# Mutating a nanobody against a Wzt C-terminal domain

Our target is the Wzt C-terminal domain-containing protein from Baekduia soli.

Target sequence: MTSDGRPATTLEQDRPFSVEFAFDVREPIPTLNLAVSVHNLRGIKVLDESWFDSAPPERGAPGSYVARMTLPAVLPAGSYSLSVWIGSAYETLVWEPDALGIRLEGAVEASDRVVHLRLPWEVRRTDARS

Starting nanobody, numbered sequentially along the chain: EVQLVESGGGLVQPGGSLRLSCAASGFTFSILGMAWFRQAPGKEREGVSGISTSDGRTYYADSVKGRFTISSDNAKNTVYLQMNSLRPEDTAVYYCARVFLLIVNGQIFGVEDYWGKGTLVTVSS

A model of the two together, with the target as the first chain:
Amino acid sequence: MTSDGRPATTLEQDRPFSVEFAFDVREPIPTLNLAVSVHNLRGIKVLDESWFDSAPPERGAPGSYVARMTLPAVLPAGSYSLSVWIGSAYETLVWEPDALGIRLEGAVEASDRVVHLRLPWEVRRTDARS
Amino acid sequence: EVQLVESGGGLVQPGGSLRLSCAASGFTFSILGMAWFRQAPGKEREGVSGISTSDGRTYYADSVKGRFTISSDNAKNTVYLQMNSLRPEDTAVYYCARVFLLIVNGQIFGVEDYWGKGTLVTVSS
Repeated sequence: MTSDGRPATTLEQDRPFSVEFAFDVREPIPTLNLAVSVHNLRGIKVLDESWFDSAPPERGAPGSYVARMTLPAVLPAGSYSLSVWIGSAYETLVWEPDALGIRLEGAVEASDRVVHLRLPWEVRRTDARS
Repeated sequence: EVQLVESGGGLVQPGGSLRLSCAASGFTFSILGMAWFRQAPGKEREGVSGISTSDGRTYYADSVKGRFTISSDNAKNTVYLQMNSLRPEDTAVYYCARVFLLIVNGQIFGVEDYWGKGTLVTVSS
């Protein structure tokens, strides 16, 4: 629970996590799209992921839906806010800004970086025989 | 502008019935769930009943199961709460709210993002 009463959860920084939400479409919504965004404490949008790039060409038929997005472990430890958008090319249908506070716990803090990739390093001393 | 307007409250004797309505406007109604909450004087607001957009499931607080029924009319963008066998402890202001359900790693969070103004239900002799 955040200080303003918003729901909150704590997750491990070094593990992926899934975001799911459900909605019902009762009349066709051509160009239906979904987006999940994540902001850090400084208000920087660190992720903004849209279903559009992976969505089938025909979409938005009436029916009940469950959407799921899995985030890889690319964010530093710290506090984040998750927002959800559902809409079309012509209108916003659902906008849930700051729907959930997320605390990522781990060893690598988000002091001055936005992402944390565990890229491989190769380090070689140049004064040694190769 | 998104608006939720409750109606149907009033004074009723114990054992009586009322039907509350919640009319939604300013958005495509059928994309999210709706819920009823109530607040008696001096008490915290509590959930009464809800209806999920994802699968049509309904939910009821234990105190109202078997007596209250939630339903919807998509053509009118309206949700109803049929309240039967009313008791004095059901006296409260009843509010409807739009509800968004969010699931993160299997944990469920409810987000009530729009609230109506409420309608008063009084159950007394």

Every structure and binding outcome here is a computer prediction rather than a measurement.

## Across the three binding loops

We begin with L32Y and S52L, which leave the binder's predicted hold tighter than that of the starting design. In CDR1, Leu32 grazes target Ala22, whereas Tyr32 grazes Val94. In CDR2, neither serine nor leucine at 52 makes steady contact. Binder Leu102 gains packing on target Phe21, but the contacts explain little. We keep both mutations in the template, the best design so far, on which each variant is built.

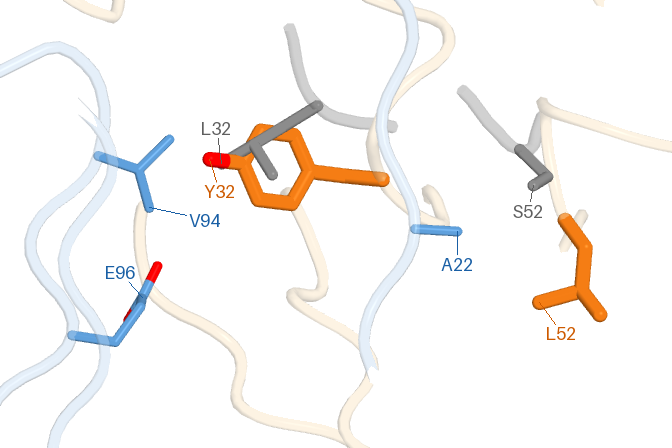
L32Y and S52L near target Ala22, Val94 and Glu96, with old side chains gray, new ones orange and target residues blue. Each close-up shows one of several predicted models, with close polar atoms joined by dashes; only those that persist from model to model count as bonds in the text.

With F109Y and D113A, both in CDR3, the modelled hold tightens. Tyr109 keeps phenylalanine's packing on target Pro7 and Leu100, though not on Thr9. Asp113 lies close to target Glu96, while alanine makes no steady contact, plausibly relieving repulsion between two acids. The pose also shifts, and binder Ser30 and Tyr32 gain backbone hydrogen bonds to target Arg26 and Asp24. We cannot divide the credit, and both mutations join the template.

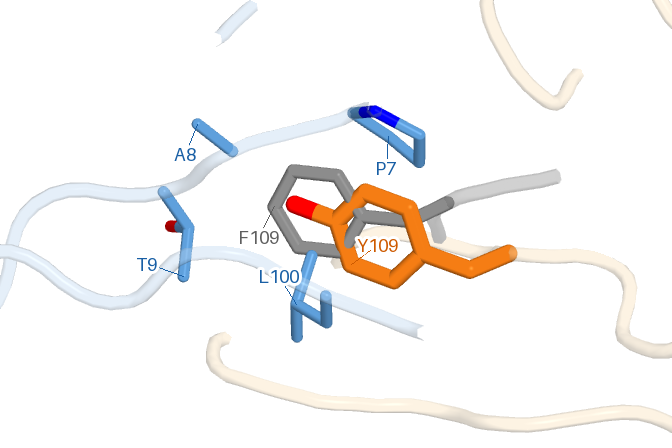
F109Y beside target Pro7, Ala8, Thr9 and Leu100.

After S30W, predicted binding is greatly reduced. Ser30 pairs backbone to backbone with target Arg26. Tryptophan packs on Asp24 and Arg26 instead, and the binder's neighbouring Ile31 loses target Phe23. The bulky ring seems to disturb how CDR1 sits, so we keep serine.

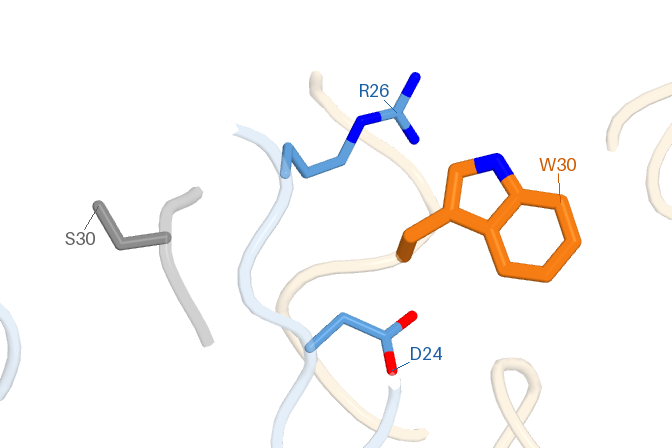
S30W beside target Asp24 and Arg26, with the old binder laid onto the new pose.

For F29A with L52W, the computed outlook is strongly negative. In the template, binder Phe29 hydrogen-bonds through its backbone to target Arg26, and Leu52 now packs on target Ala22, Phe23, Asp24 and Ser64. The variant cannot be placed reliably on the target. Alanine may remove support for CDR1, or tryptophan may crowd the interface. We drop both.

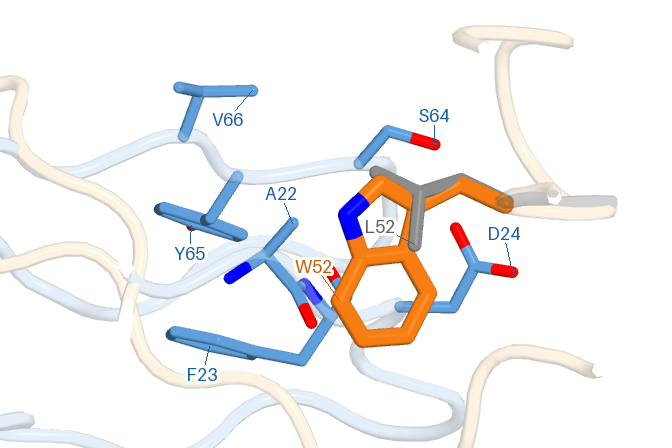
L52W, laid onto the template's pose, near target Ala22, Phe23, Asp24 and Ser64.

Carrying F100I, the binder is predicted to bind far better than the template. In CDR3, Phe100 packs on target Phe21, Phe23, Val84 and Ile86. Isoleucine keeps Phe23 and Ile86 and picks up Val94, while binder Val111 takes over Val84. Binder Glu112 also no longer lies close to target Glu96. This is a single mutation, so we can credit it: a smaller, branched side chain apparently fits this hydrophobic patch better than a ring. Ile100 enters the template.

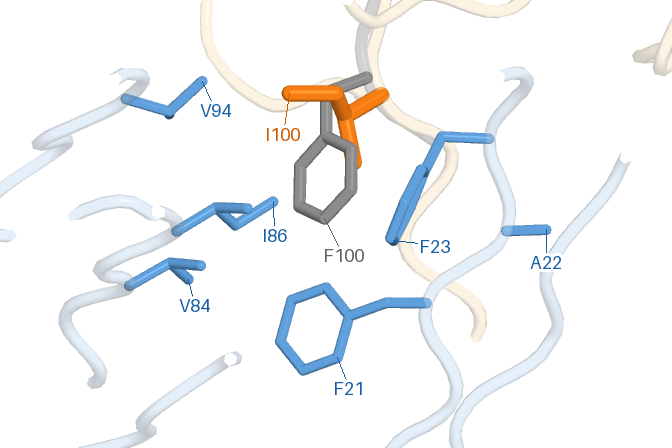
F100I among target Phe21, Phe23, Val84, Ile86 and Val94.

## Around target Asp24, Arg26 and Val94

If the binder undergoes Y32N, we expect the complex to form about as readily. Asparagine loses tyrosine's packing on target Asp24, but keeps the backbone bond to it and the packing on Arg26. The ring seems dispensable. With no gain, the template stands.

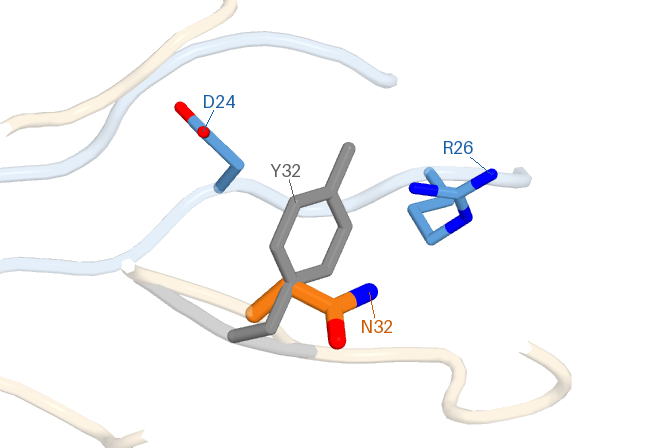
Y32N beside target Asp24 and Arg26.

D55T with E112Y leaves the predicted hold about as it was. In CDR2, Thr55 preserves aspartate's side-chain hydrogen bond and packing with target Ser64, though not its backbone bond. In CDR3, Tyr112 packs on target Val94, as glutamate does. Neither negative charge looks essential, and we adopt neither mutation.

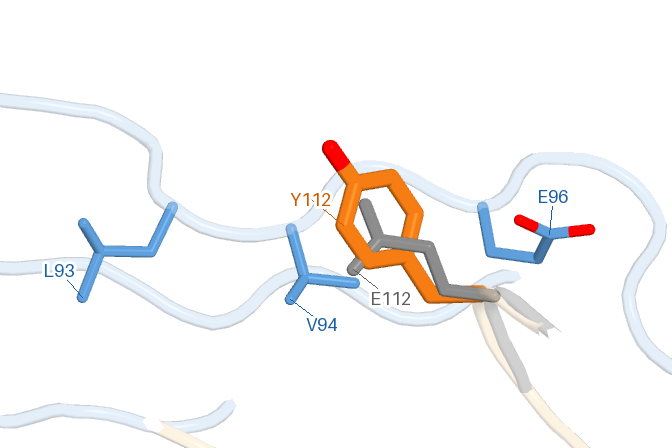
E112Y near target Leu93, Val94 and Glu96.

With T28N and L101K, the modelled hold loosens sharply. Binder Thr28 only brushes target Arg26, but Leu101 packs on target Ala22 and pairs with its backbone. The variant has no dependable pose. A charge at that nonpolar contact is the likelier cause, although we cannot separate the mutations. Both are discarded.

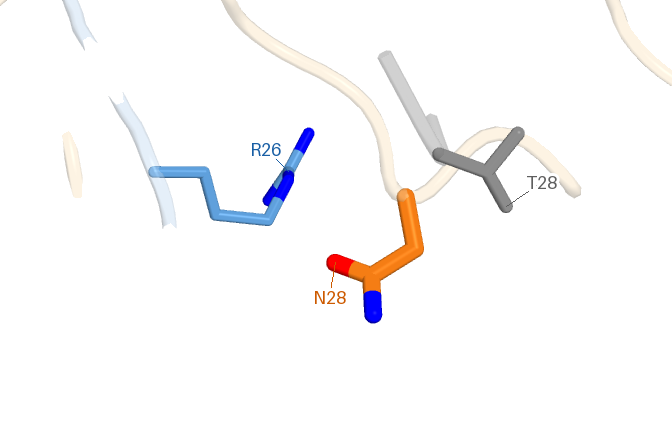
T28N, laid onto the template's pose, near target Arg26.

After F29I and S54G, predicted binding falls steeply. Binder position 29 keeps its backbone bond to target Arg26, and 54 keeps its own to Asp24, though glycine loses serine's packing there. That seems too little to explain the drop. Perhaps Phe29 braces CDR1, or glycine makes CDR2 too flexible. We retain the template.

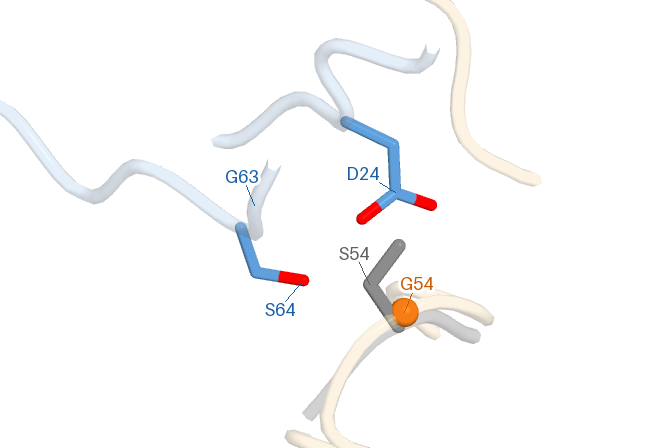
S54G near target Asp24, Gly63 and Ser64.

For Y32W, the computed outlook is roughly neutral. Like asparagine, tryptophan keeps the backbone bond to target Asp24 and the packing on Arg26, while losing tyrosine's packing on Asp24. Three quite different side chains fare alike here, suggesting that the backbone does much of the work. Tyrosine stays.

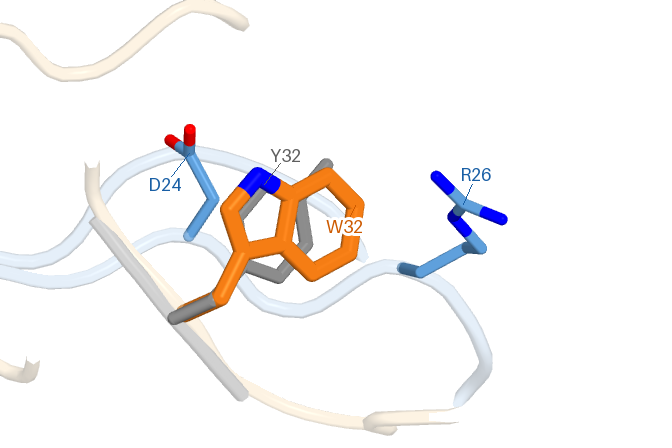
Y32W beside target Asp24 and Arg26.

Carrying S54T and Y109H, the binder is essentially unchanged in predicted binding. Thr54 adds a side-chain hydrogen bond to target Asp24 and packing on Gly63, but binder Thr53 loses a bond to Asp24. His109 keeps target Leu100, giving up tyrosine's packing on Pro7 and its hydrogen bond to Thr9, which binder Gln107 now engages. Gains and losses may cancel, and we take neither mutation.

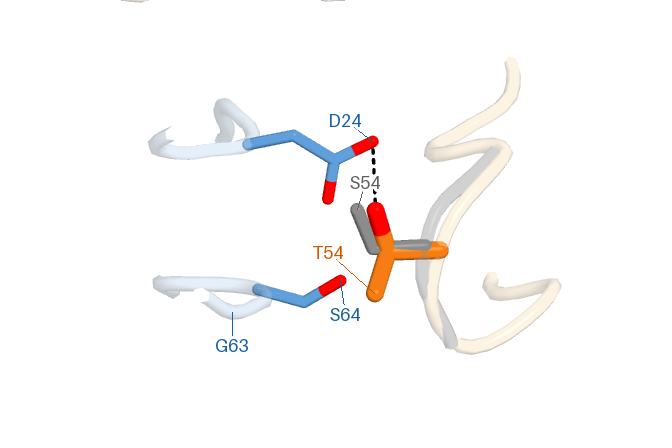
S54T near target Asp24, Gly63 and Ser64.

## Along the target strand from Glu20 to Val25

If the binder undergoes I31K and Y59K, we expect the complex to form far less readily. In CDR1, Ile31 nestles against target Phe23, Val25, Ile86 and Val94. In CDR2, Tyr59 hydrogen-bonds to target Glu20 and packs on it and Ala22. With the lysines, no convincing pose emerges. Burying a charge at 31 is probably costly, though losing Tyr59 may contribute. We reject the pair.

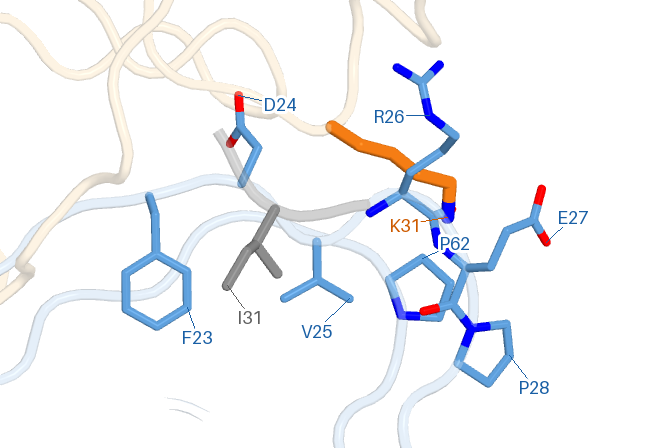
I31K, laid onto the template's pose, near target Phe23, Asp24, Val25 and Arg26.

L52F with E112D leaves the predicted hold looser. Phe52 keeps leucine's packing on target Ala22 and Phe23 but trades Ser64 for Asp24, and binder Ile31 loses target Phe23 and Val94. Asp112 still touches Val94, but brings its charge close to target Glu96. Crowding or repulsion could be responsible, and the template stands.

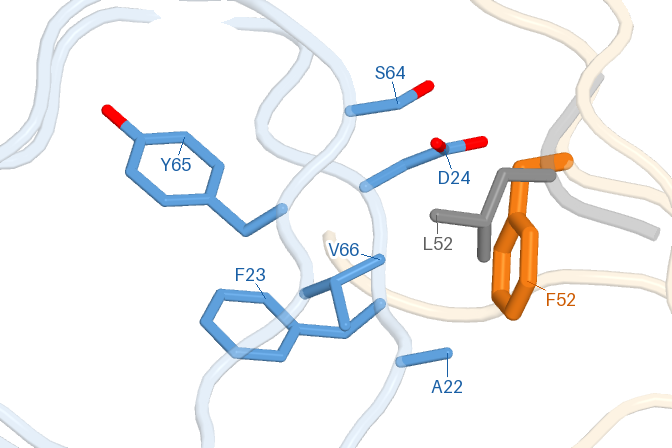
L52F near target Ala22, Phe23, Asp24 and Ser64.

With L52R alone, the modelled hold weakens drastically. Leucine packs on target Ala22, Phe23 and Ser64, whereas the arginine variant has no reliable placement. A long, charged side chain appears to suit this largely nonpolar spot poorly. We keep leucine.

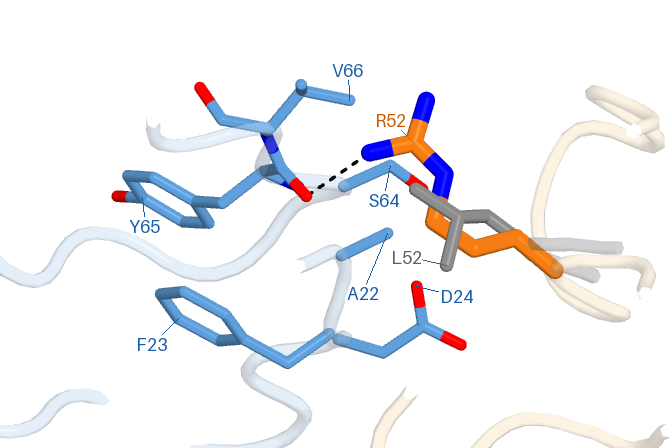
L52R near target Ala22, Phe23, Asp24 and Ser64.

After T28D and L52R together, predicted binding is far below the template's. Asp28 loses threonine's glancing contact with target Arg26. Arg52 forms a salt bridge with target Asp24 and bonds to the backbone of Tyr65, but gives up Ala22 and Phe23. Binder Phe29 and Ser30 also lose their backbone bonds to Arg26. Notice that the salt bridge apparently cannot repay these losses. Neither mutation is kept.

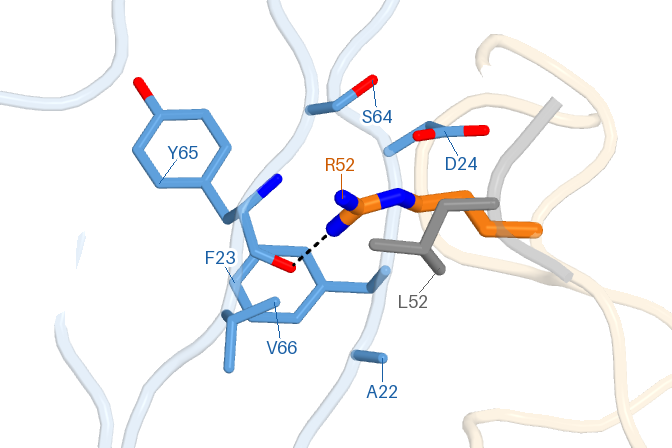
L52R, in the variant with T28D, near target Ala22, Phe23, Asp24 and Tyr65.

## Beside target Leu11

For N105D, in CDR3, the computed outlook is about neutral. Asparagine and aspartate have similar shapes, and both pack on target Leu11. The added charge seems tolerated without helping, so asparagine stays.

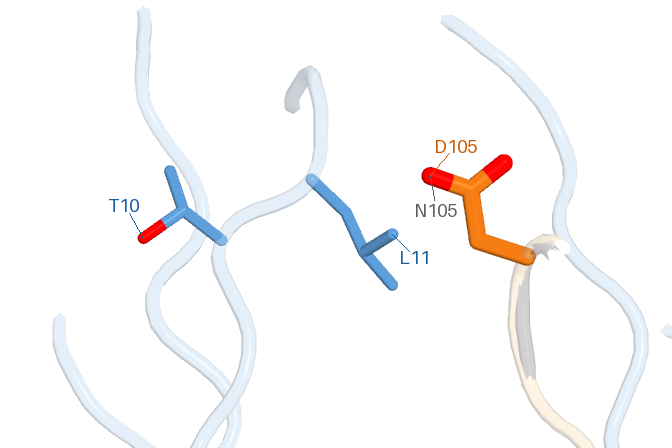
N105D near target Thr10 and Leu11.

## What the target wants

The best design carries L32Y, S52L, F100I, F109Y and D113A. It is predicted to bind far better than the start, with a confidently modelled interface.

Final sequence: EVQLVESGGGLVQPGGSLRLSCAASGFTFSIYGMAWFRQAPGKEREGVSGILTSDGRTYYADSVKGRFTISSDNAKNTVYLQMNSLRPEDTAVYYCARVILLIVNGQIYGVEAYWGKGTLVTVSS

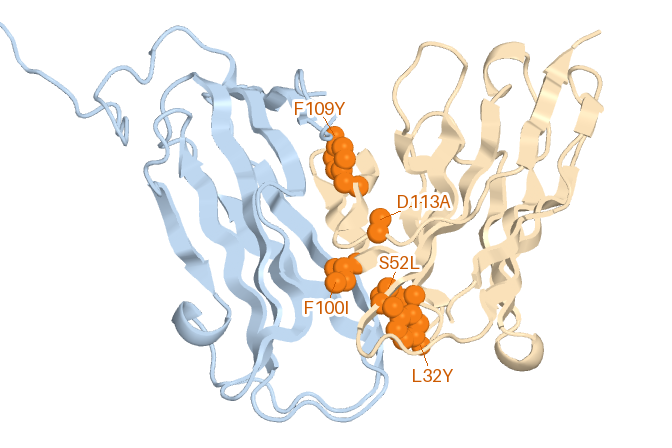
The whole final complex, with the target pale blue, the binder pale orange and the side chains that differ from the start as orange spheres.

The predictions favor aliphatic side chains on the target's hydrophobic surface. Binder Ile100 and Ile31 share target Phe23, Ile86 and Val94, while Leu52 and Leu101 cover Ala22. Binder Leu102, Val104 and Tyr109 extend the packing to target Leu100.

The favored pose also rests on backbone pairing, joining binder residues 30, 32, 101 and 103 to target Arg26, Asp24, Ala22 and Glu20, respectively. Small polar residues at binder positions 53 to 55 bond to target Asp24 and Ser64. Positions 32 and 105 tolerate the substitutions tried.

The predictions argue against tryptophan at binder position 30 and arginine at 52. More tentatively, since these mutations come in pairs, they discourage aromatic rings at 52, shrinking Phe29, glycine at 54, lysine in place of Ile31, Tyr59 or Leu101, and an acid close to target Glu96.